Engineer: The target is a bleomycin resistance family protein from Pseudomonadota.

Target sequence: MGRWYTRPMMFVTDVDAAAAFYVDRLGFAEAWMFRDDAGRKFVSQVDRDDSEIILSGQWPDKVGKGMLFIELTAPDWQALPAALEARDVAFRWGWWGYRTLIVADPDGNELYFPDPEDPGGGPA

Starting binder: SNLTPEEFQRLVERLLAALREIFARSPHLKPEDYEPLLEAIRNAGSFEEVEAAMAKFLLKAGGKMDLGELALILGAFADFAREVKQ

Co-folded model of the target and the binder:
């Protein structure tokens, strides 16, 4: 038995649009995809470093309800706001015990990027 | 991919073994639902052919699965994809 591993699923209405958002706006790479007979994606996996996310369009009642914490190194976290602004990606600040940068995908699933250097306890 | 045909076939056999284990425990899927998928994967000569076979299966049989079965099947394919693409 090696190590524990997770591969989250995030539910979306339009897998083509969602995959494009993760790839073009958030810098993921698309690892594979399933297409229907009309050539439209209905499942895709997007990867960045150790983060592997499956985007699924087959469960409409679960769309937009996902939340995922993505832990970054301090340099990557510090560079994130500028990278998001350059790609015209909206984000907001939250405090859930530590400073957190929050990005919503097109369906309302949320990616939380906690500040790796925040000691917790409020705004810095 | 940079895989030899022999290396690709070994990864295909690992995918098939994983899928057979999932299907054997499925309370919803019957052999007529999944045997065409297993045959298509066994005969596949490329990642794209396996990908297409998986998509066809999920489109046809997806309504019979719960999320737990779907997650296991997608996980097996994702593991295969990682090995093929390094």
């Amino acid at each position: 038995m090696g190590r524990w591993y997770t591969r989250p699923m995030m539910f979306v209405t339009d897998v083509d649009a969602a995959a494009a958002f993760y790839v073009d706006r958030l810098g993921f790479a698309e690892a594979w995809m399933f297409r229907d007979d009309a050539g439209r994606k209905f499942v895709s996996q997007v990867d960045r470093d150790d983060s592997e996310i499956i985007l699924s369009g087959q469960w409409p009642d679960k769309v937009g309800k996902g939340m995922l914490f993505i832990e970054l190194t301090a340099p990557d976290w510090q560079a994130l706001p500028a990278a998001l602004e350059a790609r015209d990606v909206a984000f907001r600040w939250g405090w859930w015990g530590y400073r957190t940068l929050i990005v919503a995908d097109p369906d309302g699933n949320e990616l939380y990027f906690p500040d790796p250097e925040d000691p917790g306890g409020g705004p810095a | 991919s940079n895989l030899t045909p022999e290396e690709f076939q070994r990864l295909v056999e690992r995918l098939l073994a994983a899928l057979r284990e999932i299907f054997a425990r499925s309370p919803h899927l019957k052999p007529e639902d999944y045997e065409p998928l297993l045959e298509a994967i066994r005969n596949a000569g490329s990642f794209e052919e396996v990908e297409a076979a998986m998509a066809k299966f999920l489109l046809k049989a997806g309504g019979k699965m719960d999320l737990g079965e779907l997650a296991l099947i997608l996980g097996a394919f994702a593991d295969f994809a990682r090995e093929v693409k390094q």

Analyst: All structures and binding effects here are computed, not measured, and may be mistaken.

Engineer: Binder D79, in helix 4, forms a salt bridge with target R7. What does D79P do?

Analyst: The calculation disfavors it relative to the starting design, which remains the running best. Proline only grazes R7. Losing the charge pair probably hurts, and proline may also distort the helix.

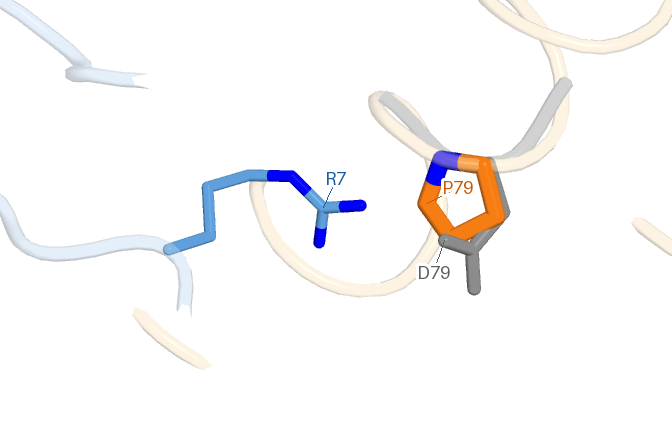
D79P beside target R7, with the old side chain gray, the new one orange and target residues blue. Only one of the repeated predictions is pictured each time, with dashes for its possible hydrogen bonds; the text counts only contacts that most of the models share.

Engineer: Next door, binder A78 rests against target R7 and W32. How does A78M fare?

Analyst: It is strongly disfavored, and the mutant has no reliably predicted binding arrangement. The helix probably lies too close to the target here to fit methionine.

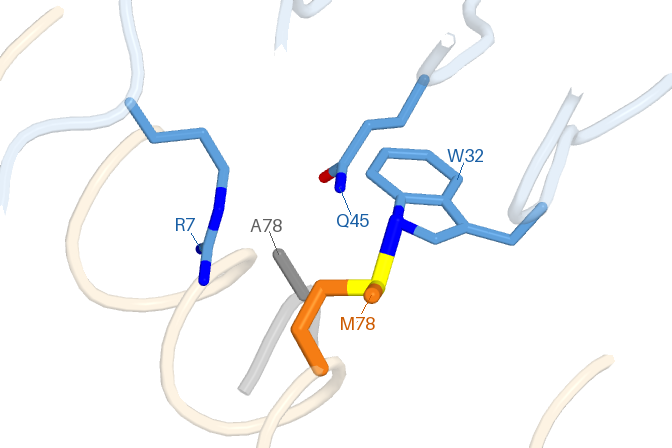
A78M with target R7, W32 and Q45.

Engineer: Binder R82, also in helix 4, lies against and hydrogen-bonds to target Y5, and pairs with target E52 near the like-charged R7. What about R82V?

Analyst: This mutant is disfavored. Valine loses the Y5 interactions and the salt bridge, and scarcely reaches R7 or E52. Those losses, or valine's poor fit to helices, could be responsible.

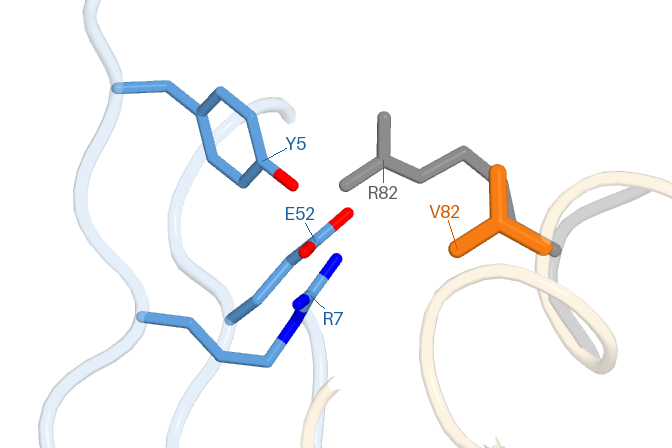
R82V with target Y5, R7 and E52.

Engineer: And R82M, replacing that same partner of target Y5 and E52?

Analyst: The calculation is indifferent, so R82 stays. Methionine gives up the same interactions as valine, which suggests they are dispensable. A long, helix-friendly side chain may matter more than the charge.

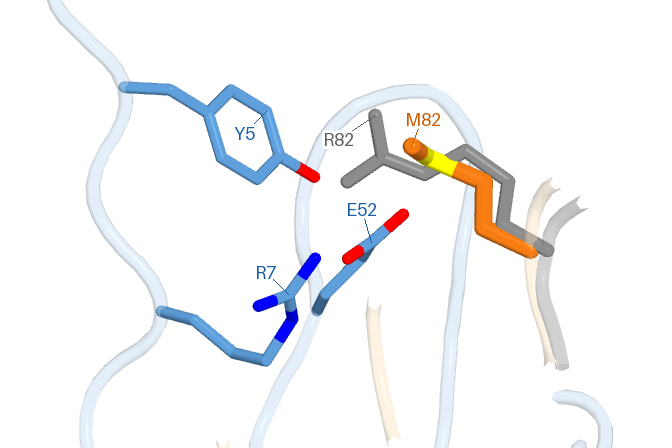
R82M with target Y5, R7 and E52.

Engineer: In helix 3, binder M54 leans on target F34. What happens with M54Y?

Analyst: It comes out level with the running best and is not kept. Tyrosine also meets F34, so its ring seems to offer an equivalent nonpolar surface.

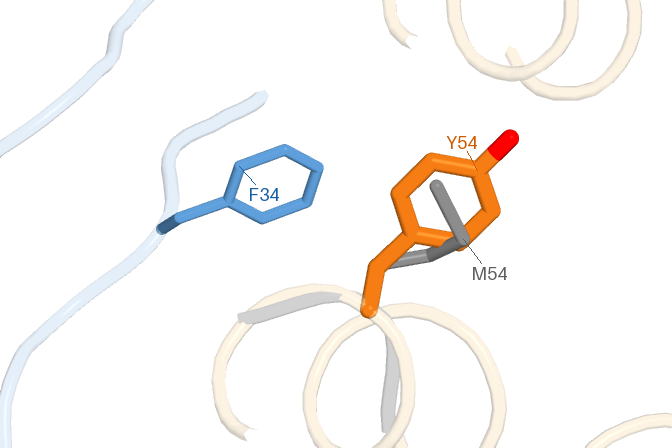
M54Y with target F34.

Engineer: Binder F47, earlier in that helix, contacts target W32. How is F47E judged?

Analyst: It is neither favored nor disfavored, and F47 stays. Glutamate just brushes target A31 and W32, and binder E51 loses its hydrogen bond to the backbone of target M33. Neither original contact appears essential.

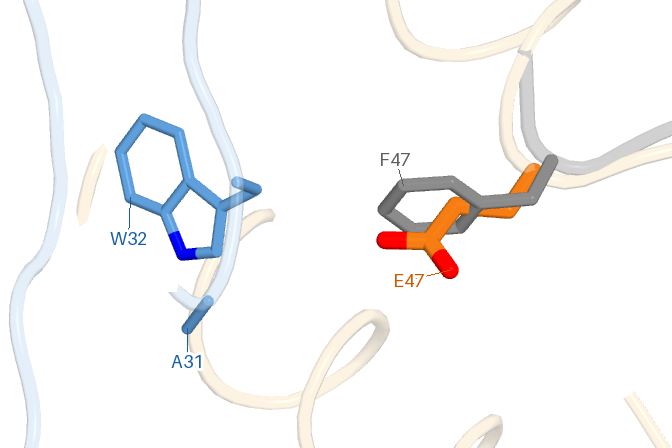
F47E with target A31 and W32.

Engineer: Binder F77, in helix 4, sits against target W32 and F34. What comes of F77I?

Analyst: The calculation disfavors it heavily. Isoleucine still touches both rings, but binder E51 and L74 lose contact with target F34, while L74 picks up target W32. A short, branched side chain may fit poorly against these aromatics and shift the surrounding packing.

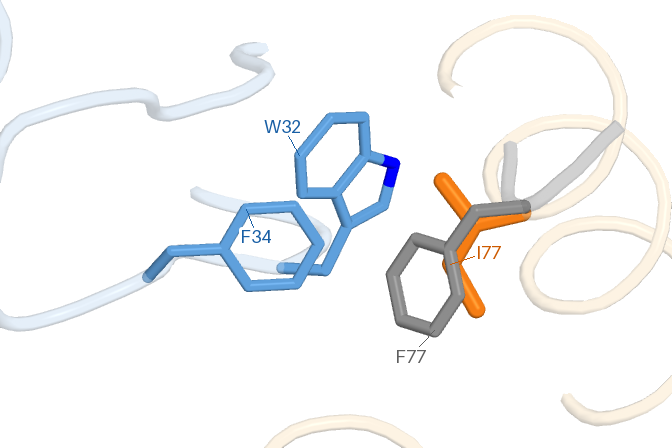
F77I with target W32 and F34.

Engineer: A turn along, binder A81 touches target W32. What about A81F?

Analyst: That substitution is disfavored. The ring contacts target A31 and W32, while binder F47 loses W32 and binder E51 loses its bond to the target M33 backbone. F47E tolerates similar losses, so crowding by the ring is the likelier cause.

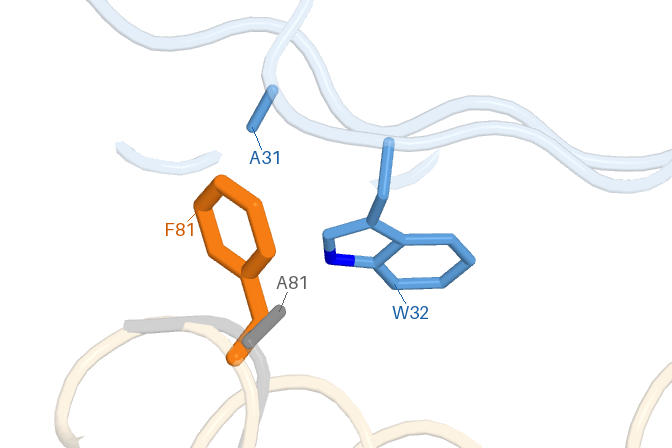
A81F with target A31 and W32.

Engineer: Binder L59, in helix 3, lies against target D36 and F42. Does L59Y change things?

Analyst: The prediction hardly moves, so leucine stays. Tyrosine keeps both contacts and adds target D37. There seems to be room beside this acidic loop, but no reward for filling it.

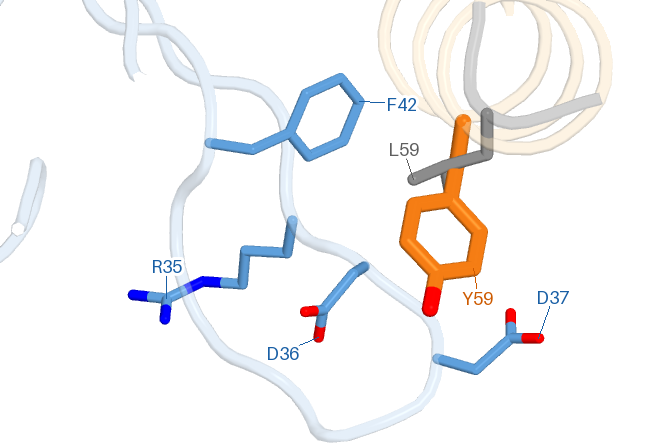
L59Y with target R35, D36, D37 and F42.

Engineer: Back at binder M54, which contacts target F34, what does M54A do?

Analyst: It is disfavored by the calculation. Alanine still touches F34 but presumably covers less of it. Since tyrosine is tolerated, this position seems to need some bulk.

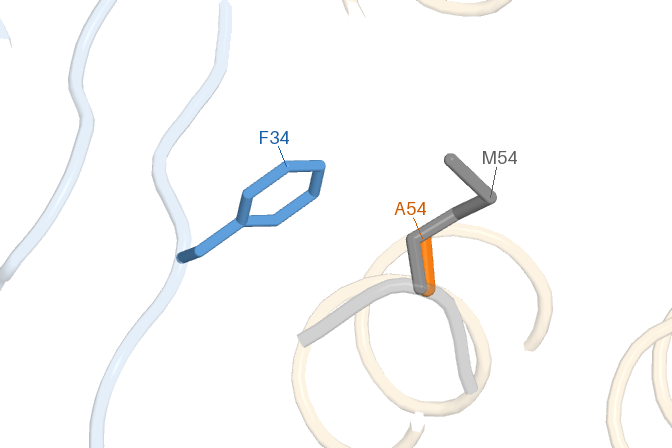
M54A with target F34.

Engineer: Its neighbor, binder A55, sits against target F34 and F42. How does A55W fare?

Analyst: It is disfavored by a wide margin, and the complex cannot be modelled with confidence. Alanine probably fits snugly against those rings, leaving no space for tryptophan.

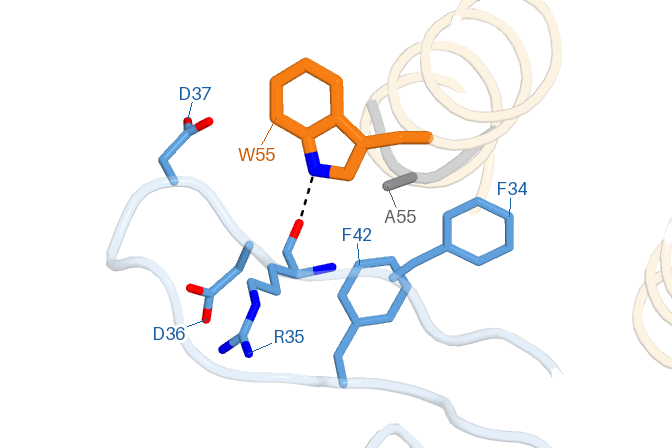
A55W with target F34, R35, D36, D37 and F42.

Engineer: What if L59V replaces the binder leucine that meets target D36 and F42?

Analyst: The result is a draw, and it is not adopted. Valine retains both contacts, so a shorter nonpolar side chain apparently suffices.

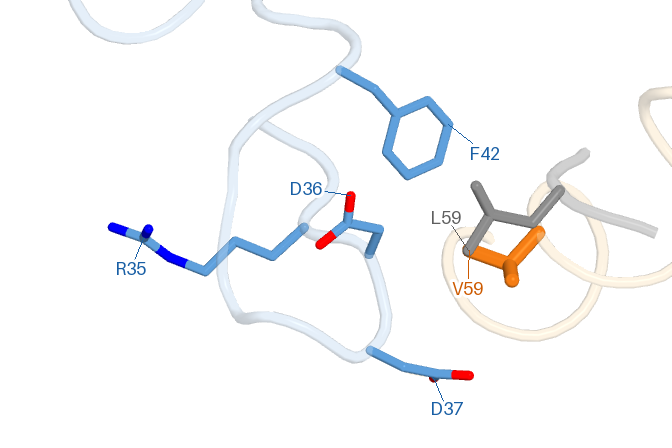
L59V with target R35, D36, D37 and F42.

Engineer: And A78L, at the binder alanine facing target R7 and W32?

Analyst: The calculation comes down hard against it, with no dependable placement of the binder. Leucine and methionine both suit helices, so their size is the likely problem.

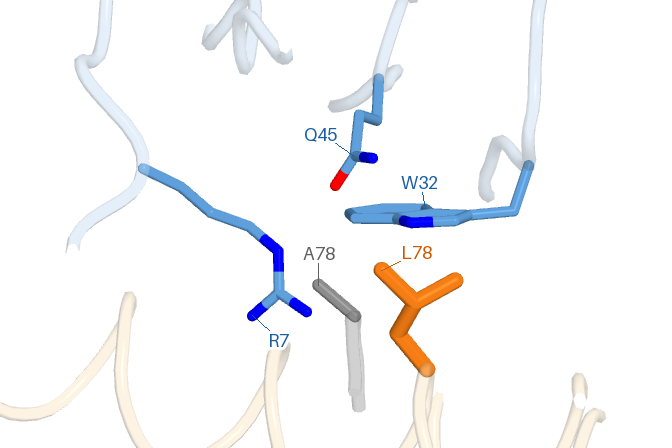
A78L with target R7, W32 and Q45.

Engineer: How about L59I, again at the binder's contact with target D36 and F42?

Analyst: It makes no appreciable difference, and L59 remains. Isoleucine touches the same residues, suggesting that branching matters little here.

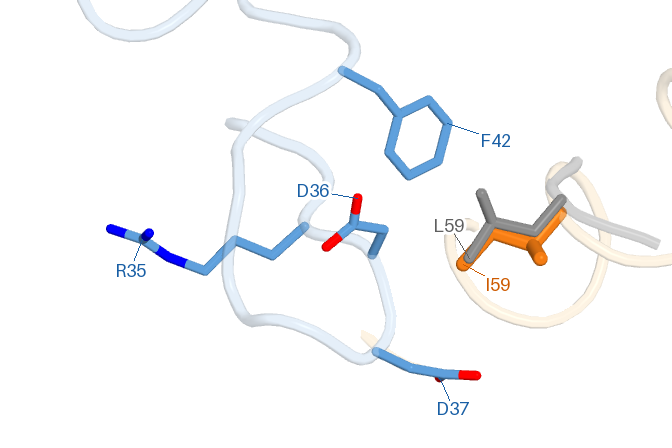
L59I with target R35, D36, D37 and F42.

Engineer: Binder L74, in helix 4, nestles among target M9, F34, V43 and I54. What does L74D do?

Analyst: The calculation treats it as neutral, and leucine stays. Aspartate only skims those residues and target W32, S56 and Q58. Placing a charge against a nonpolar patch is usually costly, and the contacts do not explain this tolerance.

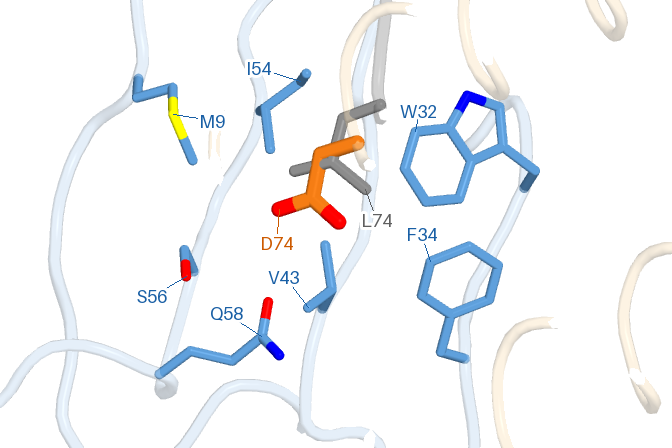
L74D with target M9, W32, F34, V43, I54, S56 and Q58.

Engineer: Returning to binder F77, against target W32 and F34, what about F77M?

Analyst: It roughly ties with the running best, still the starting design. Methionine touches both rings. As with F77I, binder L74 gains target W32 and binder E51 loses target F34, so those shifts alone are unlikely to explain isoleucine's penalty. Methionine's length and flexibility may let it stand in for phenylalanine.

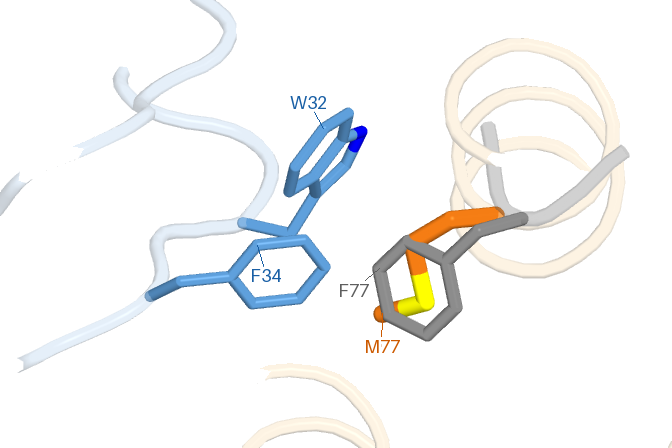
F77M with target W32 and F34.

Engineer: And L59M, where the binder leucine touches target D36 and F42?

Analyst: No preference emerges, so it is left out. Methionine keeps both contacts, adding to the impression that this position accepts varied hydrophobic shapes.

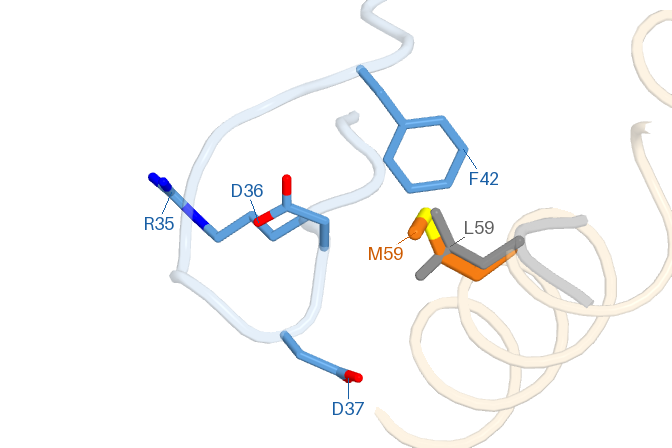
L59M with target R35, D36, D37 and F42.

Engineer: Binder G62, in helix 3, has no consistent contact with the target. What happens with G62V?

Analyst: It is favored by the calculation and becomes the running best. Valine settles against target Q58, and a backbone hydrogen bond appears between binder L58 and that glutamine. The added side chain probably fills vacant space beside this target loop and helps hold Q58 in place.

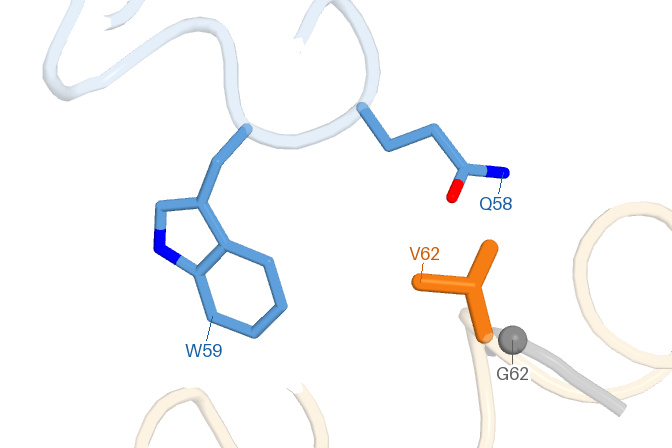
G62V with target Q58 and W59.

Engineer: Binder L70, in helix 4, rests on target W59. What does L70Y do on top of G62V?

Analyst: The calculation favors it over the running best, and it is carried forward. Tyrosine keeps W59, extends to target M9, S56 and Q58, and hydrogen-bonds to S56 and Q58, though binder L67 loses contact with target K62. A ring tipped with a hydroxyl likely suits this mix of nonpolar surface and polar groups.

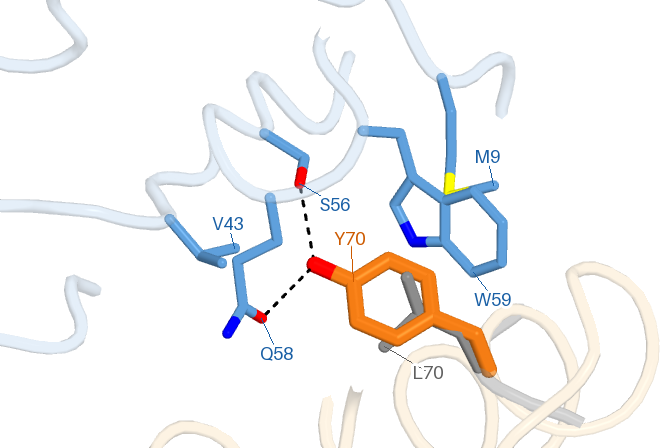
L70Y with target M9, V43, S56, Q58 and W59.

Engineer: Which design is best overall?

Analyst: G62V/L70Y, which is strongly favored over the start and has a confidently predicted interface.

Its sequence is: SNLTPEEFQRLVERLLAALREIFARSPHLKPEDYEPLLEAIRNAGSFEEVEAAMAKFLLKAVGKMDLGEYALILGAFADFAREVKQ

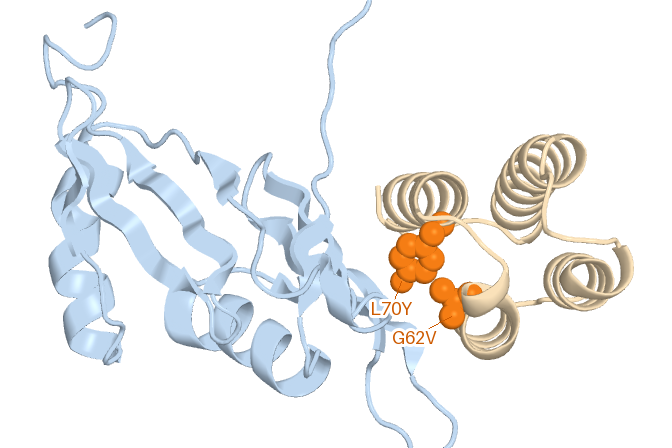
The whole final complex, with the target pale blue, the binder pale orange and the side chains that differ from the start as orange spheres.

Engineer: So what does this target want from a binder?

Analyst: The predictions favor helices 3 and 4 lying close against the target's aromatic strand residues W32, F34 and F42. On the binder, that means small alanines at 55, 78 and 81, some bulk at 54, and phenylalanine or methionine at 77. They also favor keeping binder D79 opposite target R7, and a long side chain at binder 82.

The predicted gains lie around target S56, Q58 and W59, where binder V62 adds packing and binder Y70 adds both packing and hydrogen bonds. Binder 59 accepts every hydrophobic replacement tried, while 47 and 74 each tolerate an acidic residue without benefit. The substitutions to avoid, by these predictions, are bulky ones at binder 55, 78 or 81, alanine at 54, isoleucine at 77, proline at 79 and valine at 82.